Target, an NTP pyrophosphohydrolase MazG-like domain-containing protein from Actinomycetes: MEDTAWDTVGRLVEWLDTESGVSPDLARVLRVLKITEEAGEVAEAIHGVSGSNPRKGNSHTWQDVEKELCDVILTSMVALKTITPDADKVFAERLAHVAERSLSG

Starting design, a 72-residue minibinder: EKPFFSKKIKDRYIRMFRRLAKFVSRYVDEEEAEEVEDLADDSIEAAEENDEEGLLEAATKLLLLVVIYLAA

Predicted complex (target, then binder):
């Protein structure tokens, strides 16, 4: 049986819990805050792709943007899995809700 | 007493606080930048001193301010 992405994220959450002995409230805040940091990295990568300073050239590539977007997705999954053991179900239900609202004519 | 973070995780969070402060400071006014930088410094200090209550307080304020300042 192949592990799902959520299975791997679950193991990452367990690892984080093993590496820190902090309260659940603090763990939730830090793991949510990490999402915000990664979103900032996406913005920096986008800015770097544009090459706003012609004397410097481009500081980033679209591959850097891809990497930072993956980090936003992964840290969001970590945060959700930290909050609930049913993260995969919660996300799937939310996705279905958004798709129904947005894609149904 | 014993630290509540491993060295690896502590370094990860200290780096996060610095990056957030640096990022936000580029896009807000001087007073807002100073406030975010002060909260990031408080968070780093609390993490280094194993001050869980102080870290929760500073990091929660930091999360709130970052969301407010960048959403405005």
């Amino acid at each position: 049986m192949e592990d799902t992405a959520w299975d791997t994220v679950g193991r990452l959450v367990e690892w984080l819990d093993t590496e820190s002995g902090v309260s659940p409230d603090l763990a939730r805040v830090l793991r949510v805050l990490k999402i915000t940091e990664e979103a900032g990295e996406v913005a920096e990568a986008i800015h770097g792709v544009s090459g706003s300073n012609p004397r410097k050239g481009n500081s980033h590539t679209w591959q850097d943007v891809e990497k930072e977007l993956c980090d936003v997705i992964l840290t969001s999954m970590v945060a959700l899995k930290t909050i609930t053991p049913d993260a995969d179900k919660v996300f799937a239900e939310r996705l279905a809700h958004v798709a129904e609202r947005s894609l149904s004519g | 007493e014993k630290p509540f973070f491993s060295k690896k995780i502590k370094d990860r969070y200290i780096r996060m606080f610095r990056r957030l402060a640096k990022f936000v400071s580029r896009y807000v006014d001087e007073e807002e930048a100073e406030e975010v930088e002060d909260l990031a410094d408080d968070s780093i200090e609390a993490a280094e001193e194993n001050d869980e209550e102080g870290l929760l307080e500073a990091a929660t304020k930091l999360l709130l301010l970052v969301v407010i300042y960048l959403a405005a």

The target site is mostly helical. Its hydrophobic stretch, including Leu26, Val29, Leu30 and Leu33, lies between a loop (Ser20 to Ser23) and an acidic patch (Glu37, Glu41 and Glu44). The binder meets it with an N-terminal loop and helices 1 and 3. All structures and binding effects here come from computation, not measurement.

## Mutant 1

Is Phe4Trp + Phe17Tyr + Arg19Met expected to keep, gain or lose binding?

Prediction: It is likely to lose heavily. In the starting design, our first incumbent, Phe4 touches target Val22, Phe17 meets target Leu30 and Leu33, and Arg19 pairs with target Glu37 and Glu41. Methionine cannot form those salt bridges, but with no reliable pose the blame stays unassigned.

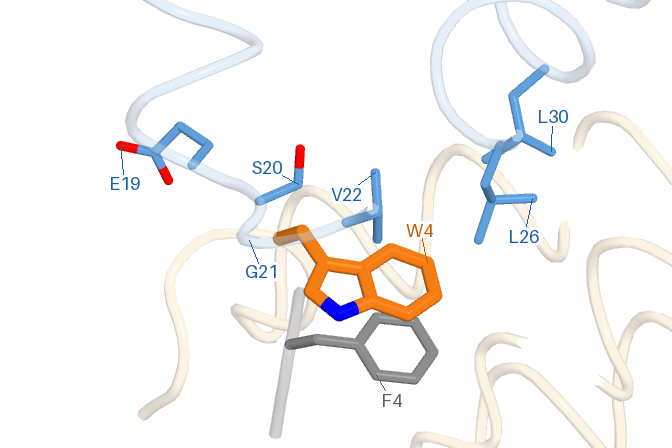
Phe4Trp is laid onto the earlier pose near target Gly21, Val22 and Leu26, with the old side chain gray, the new orange and target residues blue. In every panel, a dashed line is a polar contact in that particular model; a bond that most other predictions lack is treated as absent in the text.

## Mutant 2

Does Phe4Ser + Ile9Ser + Arg19His make a worse binder than the incumbent?

Prediction: Yes, it should bind worse. Its placement is uncertain, but the serines remove hydrophobic bulk that rests against target Val22, Trp15 and Glu19, while mostly neutral histidine may suit the acidic patch poorly.

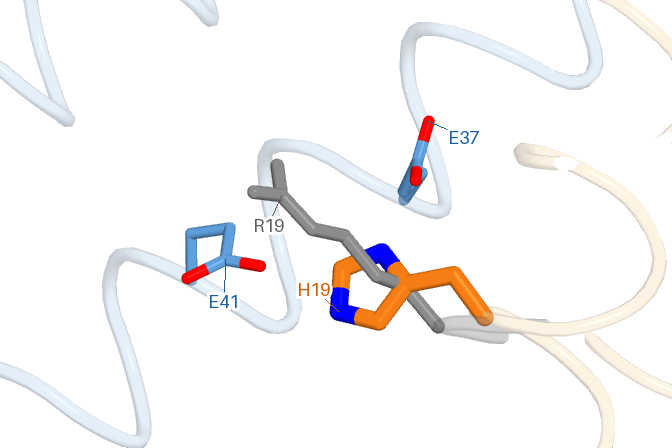
Arg19His is shown with target Glu37 and Glu41.

## Mutant 3

Tyr13Trp: good idea or bad idea for binding?

Prediction: Bad idea here; computed binding drops. Binder Tyr13 lies against target Leu30. The larger indole may not fit among its present neighbours, though no dependable pose confirms this.

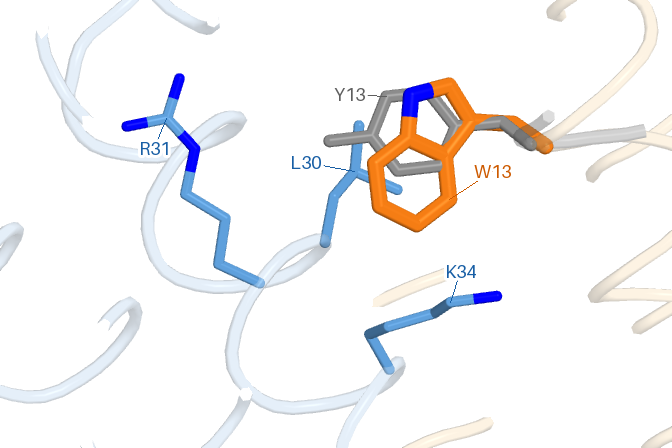
Tyr13Trp is shown with target Leu30, Arg31 and Lys34.

## Mutant 4

Should Arg26Lys + Ala59Pro + Thr60Val keep, gain or lose binding?

Prediction: A large loss is likely, with no settled pose. Binder Arg26 pairs with target Glu44, while Ala59 and Thr60 only graze the area around target Val29. Proline may distort helix 3, but its effect is not isolated.

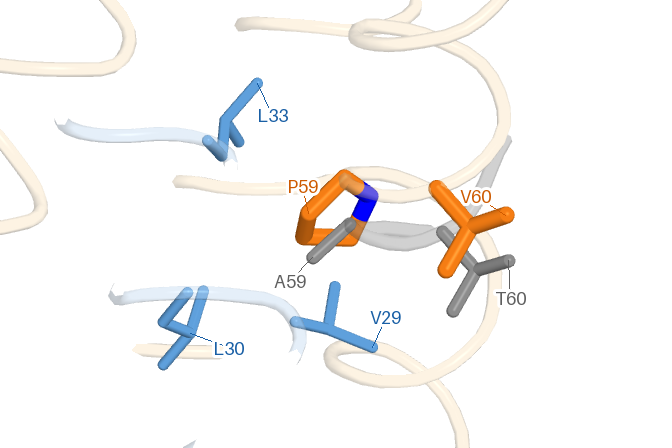
Ala59Pro and Thr60Val appear with target Val29, Leu30 and Leu33.

## Mutant 5

Is the binder worse than the incumbent after Phe4Leu?

Prediction: No, it is expected to bind better and becomes the incumbent. Leucine keeps both the backbone hydrogen bond to target Gly21 and the packing against target Val22, so the contacts do not explain the gain.

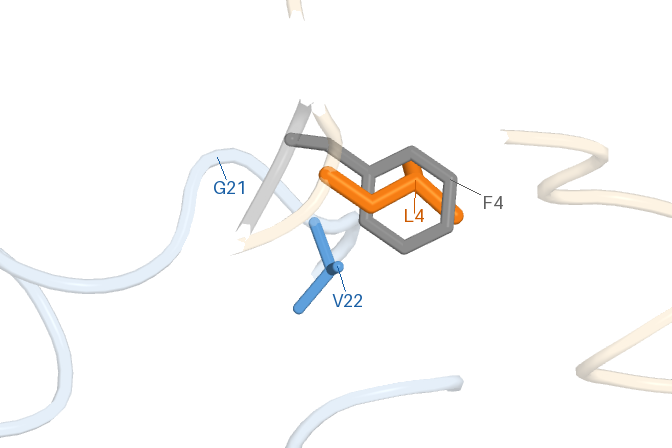
Phe4Leu is shown with target Gly21 and Val22.

## Mutant 6

Ser6Thr: good or bad for binding?

Prediction: Neither, really; modelled binding holds steady, and serine stays. Both residues carry a hydroxyl and make the same backbone and side-chain hydrogen bonds with target Glu19.

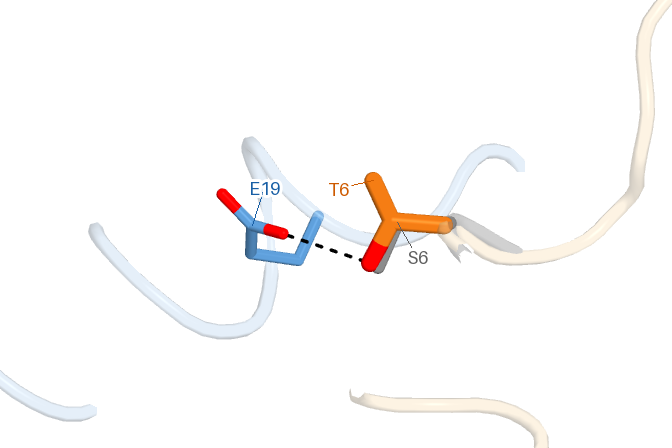
Ser6Thr is shown with target Glu19.

## Mutant 7

Is Leu4Gln likely to keep, gain or lose binding?

Prediction: It should lose a great deal, and it cannot be placed reliably. Glutamine still has a backbone to offer target Gly21, which suggests that hydrophobic contact with target Val22 matters too.

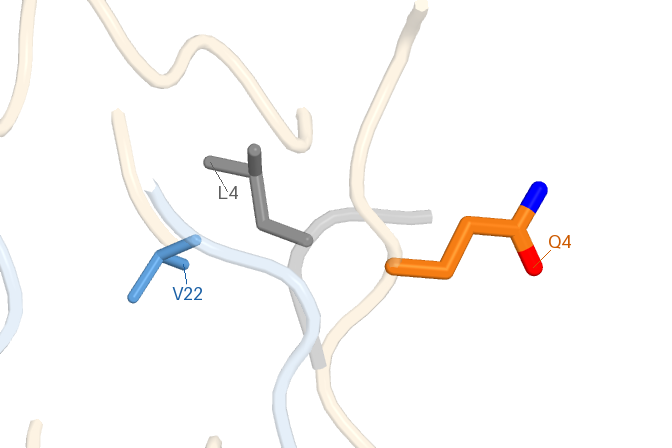
Leu4Gln is shown with target Val22.

## Mutant 8

Does Glu52Lys + Thr60Ile + Leu63Ile bind worse than the incumbent?

Prediction: Yes, it is modelled as far worse, without a clear pose. Binder Glu52 hydrogen-bonds to target Ser23, Thr60 skims target Val29, and Leu63 sits against target Val32 and Leu33. Either charge reversal or crowding by β-branched side chains could contribute.

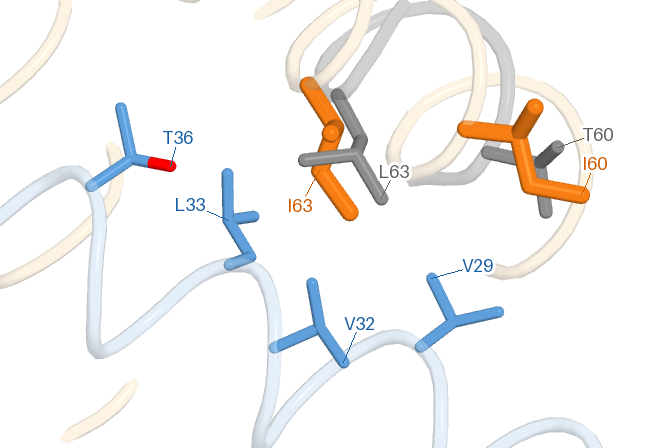
Leu63Ile and Thr60Ile appear with target Val29, Val32, Leu33 and Thr36.

## Mutant 9

Tyr13Trp + Leu20Phe + Glu52Lys: good idea or bad?

Prediction: Bad; expected binding falls sharply and the pose is unresolved. Binder Tyr13 and Leu20 already touch target Leu30 and Leu33 respectively, so enlarging both may crowd the interface. Lysine also cannot replace glutamate as a hydrogen-bond acceptor for target Ser23.

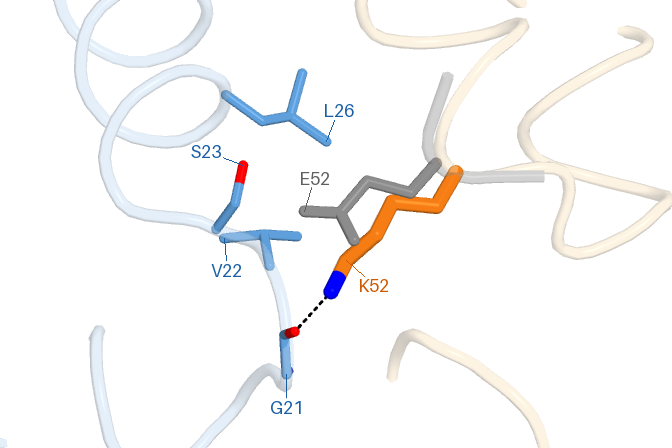
Glu52Lys is shown with target Val22, Ser23 and Leu26.

## Mutant 10

Would Phe5Ala + Tyr13Trp + Leu20Val keep, gain or lose binding?

Prediction: It is likely to gain greatly, and it becomes the incumbent. Binder Ala5 keeps contact with target Ser20 but gives up Val22 and Leu30. Binder Trp13 now covers all of these, whereas tyrosine reaches only Leu30. Binder Val20 releases target Leu33 while retaining Thr36 and Glu37.

Elsewhere, binder Arg19 adds packing against target Glu41, Leu63 reaches target Val29, Phe23 trades target Glu44 for Thr36, and Glu52 loses its bond to the side chain of target Ser23. Since Tyr13Trp alone is unfavorable, the smaller residues plausibly make room for the indole, but no single mutation can take the credit.

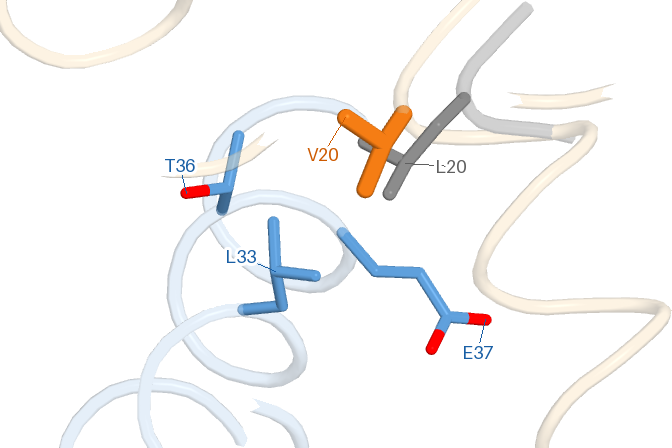
Leu20Val is shown with target Leu33, Thr36 and Glu37.

## Mutant 11

Is Met16Ile + Lys22Leu + Leu63Met worse than the incumbent?

Prediction: Yes, computed binding is far weaker, and no trustworthy pose emerges. Binder Met16 spans target Leu30, Leu33, Lys34 and Glu37, and Leu63 fits against target Val29, Val32 and Leu33. Reshaping either may cost more than replacing Lys22, which only brushes target Glu44.

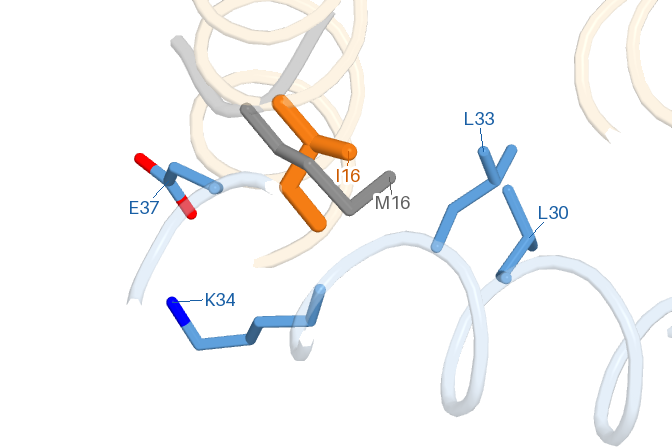
Met16Ile is shown with target Leu30, Leu33, Lys34 and Glu37.

## Mutant 12

Leu4Thr + Arg12Lys + Glu52Trp: good or bad for binding?

Prediction: Bad; modelled binding drops steeply. Binder Thr4 keeps its backbone bond but leaves target Val22, as does Trp13. Binder Trp52 preserves packing but loses the hydrogen bond to target Ser23. Binder Lys12 avoids arginine's close approach to target Lys34 and grazes target Trp15, which Ile9 releases. A looser hold on the target loop may explain the drop.

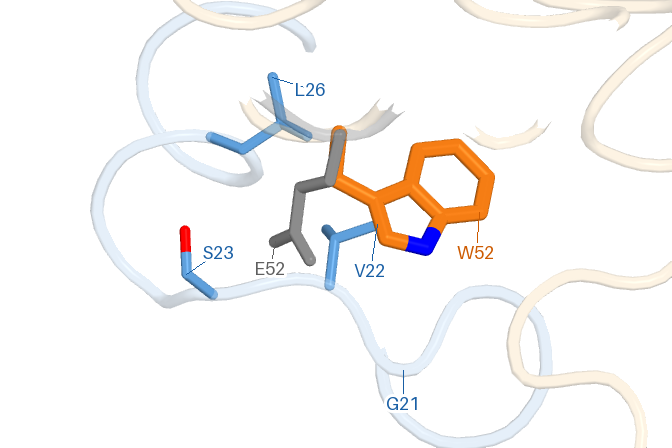
Glu52Trp is shown with target Val22, Ser23 and Leu26.

## Mutant 13

Is Val20Ile expected to keep, gain or lose binding?

Prediction: It is likely to lose binding. Isoleucine reaches target Leu33, but binder Arg19 loses its salt bridge and packing with target Glu41, and Phe23 trades target Thr36 for Ala43. The added methyl group seems to displace useful neighbouring contacts.

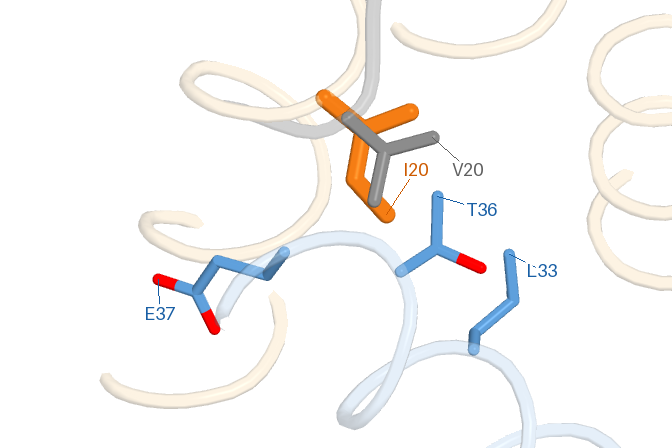
Val20Ile is shown with target Leu33, Thr36 and Glu37.

## Mutant 14

Does Asn50Asp leave the binder worse than the incumbent?

Prediction: No, it should bind about the same, and the incumbent stays. This binder loop position makes no lasting target contact with either side chain.

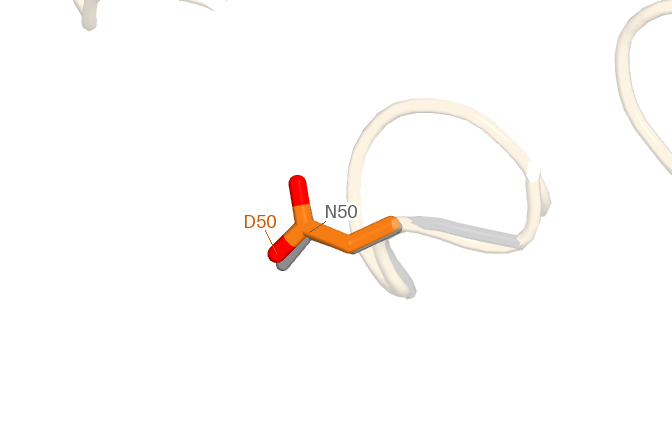
Asn50Asp is shown with no target residue near enough to draw.

## Mutant 15

Glu37Gln in the binder: good idea or bad?

Prediction: Neither; expected binding holds, and the mutation is not kept. This helix 2 position stays out of the interface, probably making its charge unimportant.

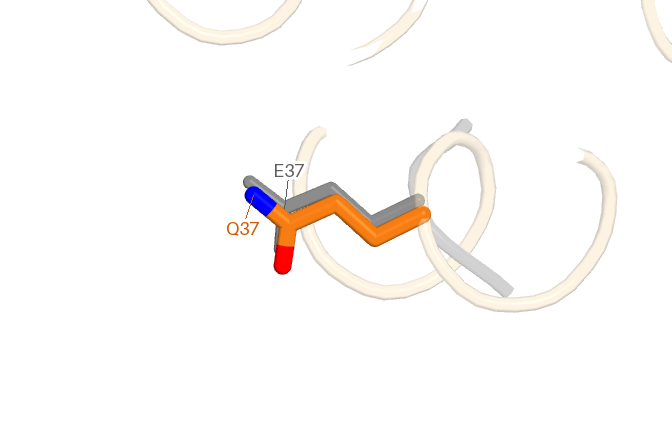
Binder Glu37Gln appears with no target residue in drawing range.

## Mutant 16

Should Leu4Val + Ser6Thr + Arg26Asn keep, gain or lose binding?

Prediction: A loss is likely. Binder Val4 lets go of target Gly21 and Val22, and neutral Asn26 forfeits the salt bridge to target Glu44. Binder Thr6 retains its bonds to target Glu19. New contacts from Ile9 to target Ser20 and from Glu52 to target Ser23 apparently fail to compensate.

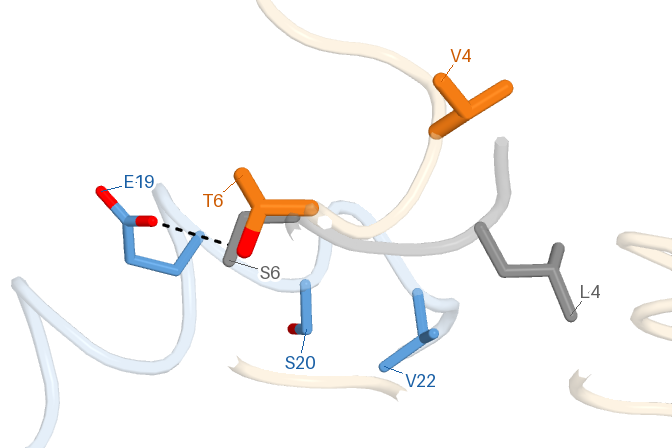
Leu4Val and Ser6Thr appear with target Glu19, Ser20 and Val22.

## Mutant 17

Is the binder worse than the incumbent after Arg19Lys?

Prediction: No, computed binding is about the same, and arginine stays. Lysine still lies against target Glu37 and Glu41 but forms a salt bridge only with Glu41, suggesting that either long, positive side chain serves.

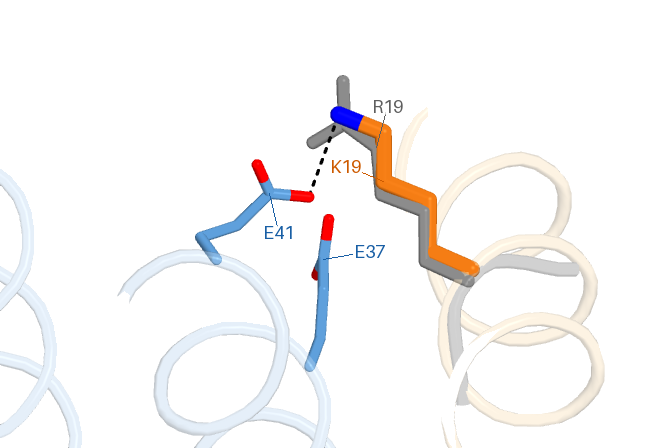
Arg19Lys is shown with target Glu37 and Glu41.

## The final design

Mutant 10 is the overall best, carrying Phe4Leu + Phe5Ala + Tyr13Trp + Leu20Val. It is predicted to bind far better than the start, with a confidently modelled interface.

Final sequence: EKPLASKKIKDRWIRMFRRVAKFVSRYVDEEEAEEVEDLADDSIEAAEENDEEGLLEAATKLLLLVVIYLAA

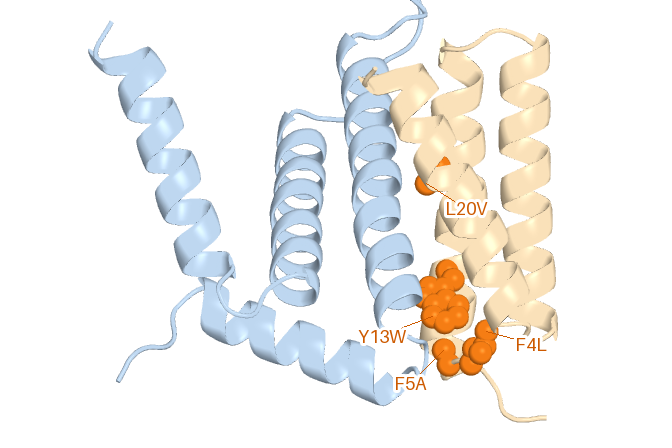
The final complex shows the target in pale blue, the binder in pale orange and the changed side chains as orange spheres.

## What this target wants

Around the target loop, the predictions favor leucine at binder position 4, serine or threonine at 6, and Trp13 when accompanied by small Ala5 and Val20. Binder Glu52 accepts a hydrogen bond from that loop, although its contribution is never isolated.

Along the target helices, the favored design keeps hydrophobic side chains at binder positions 9, 16, 17, 23, 55, 56, 62, 63 and 66. It meets the acidic patch with positive residues at 19 and 26.

The predictions argue against glutamine at binder position 4, isoleucine in place of Val20, and Trp13 on its own. Proline in helix 3 and loss of those positive charges also look unfavorable, though that evidence comes only from combined mutations.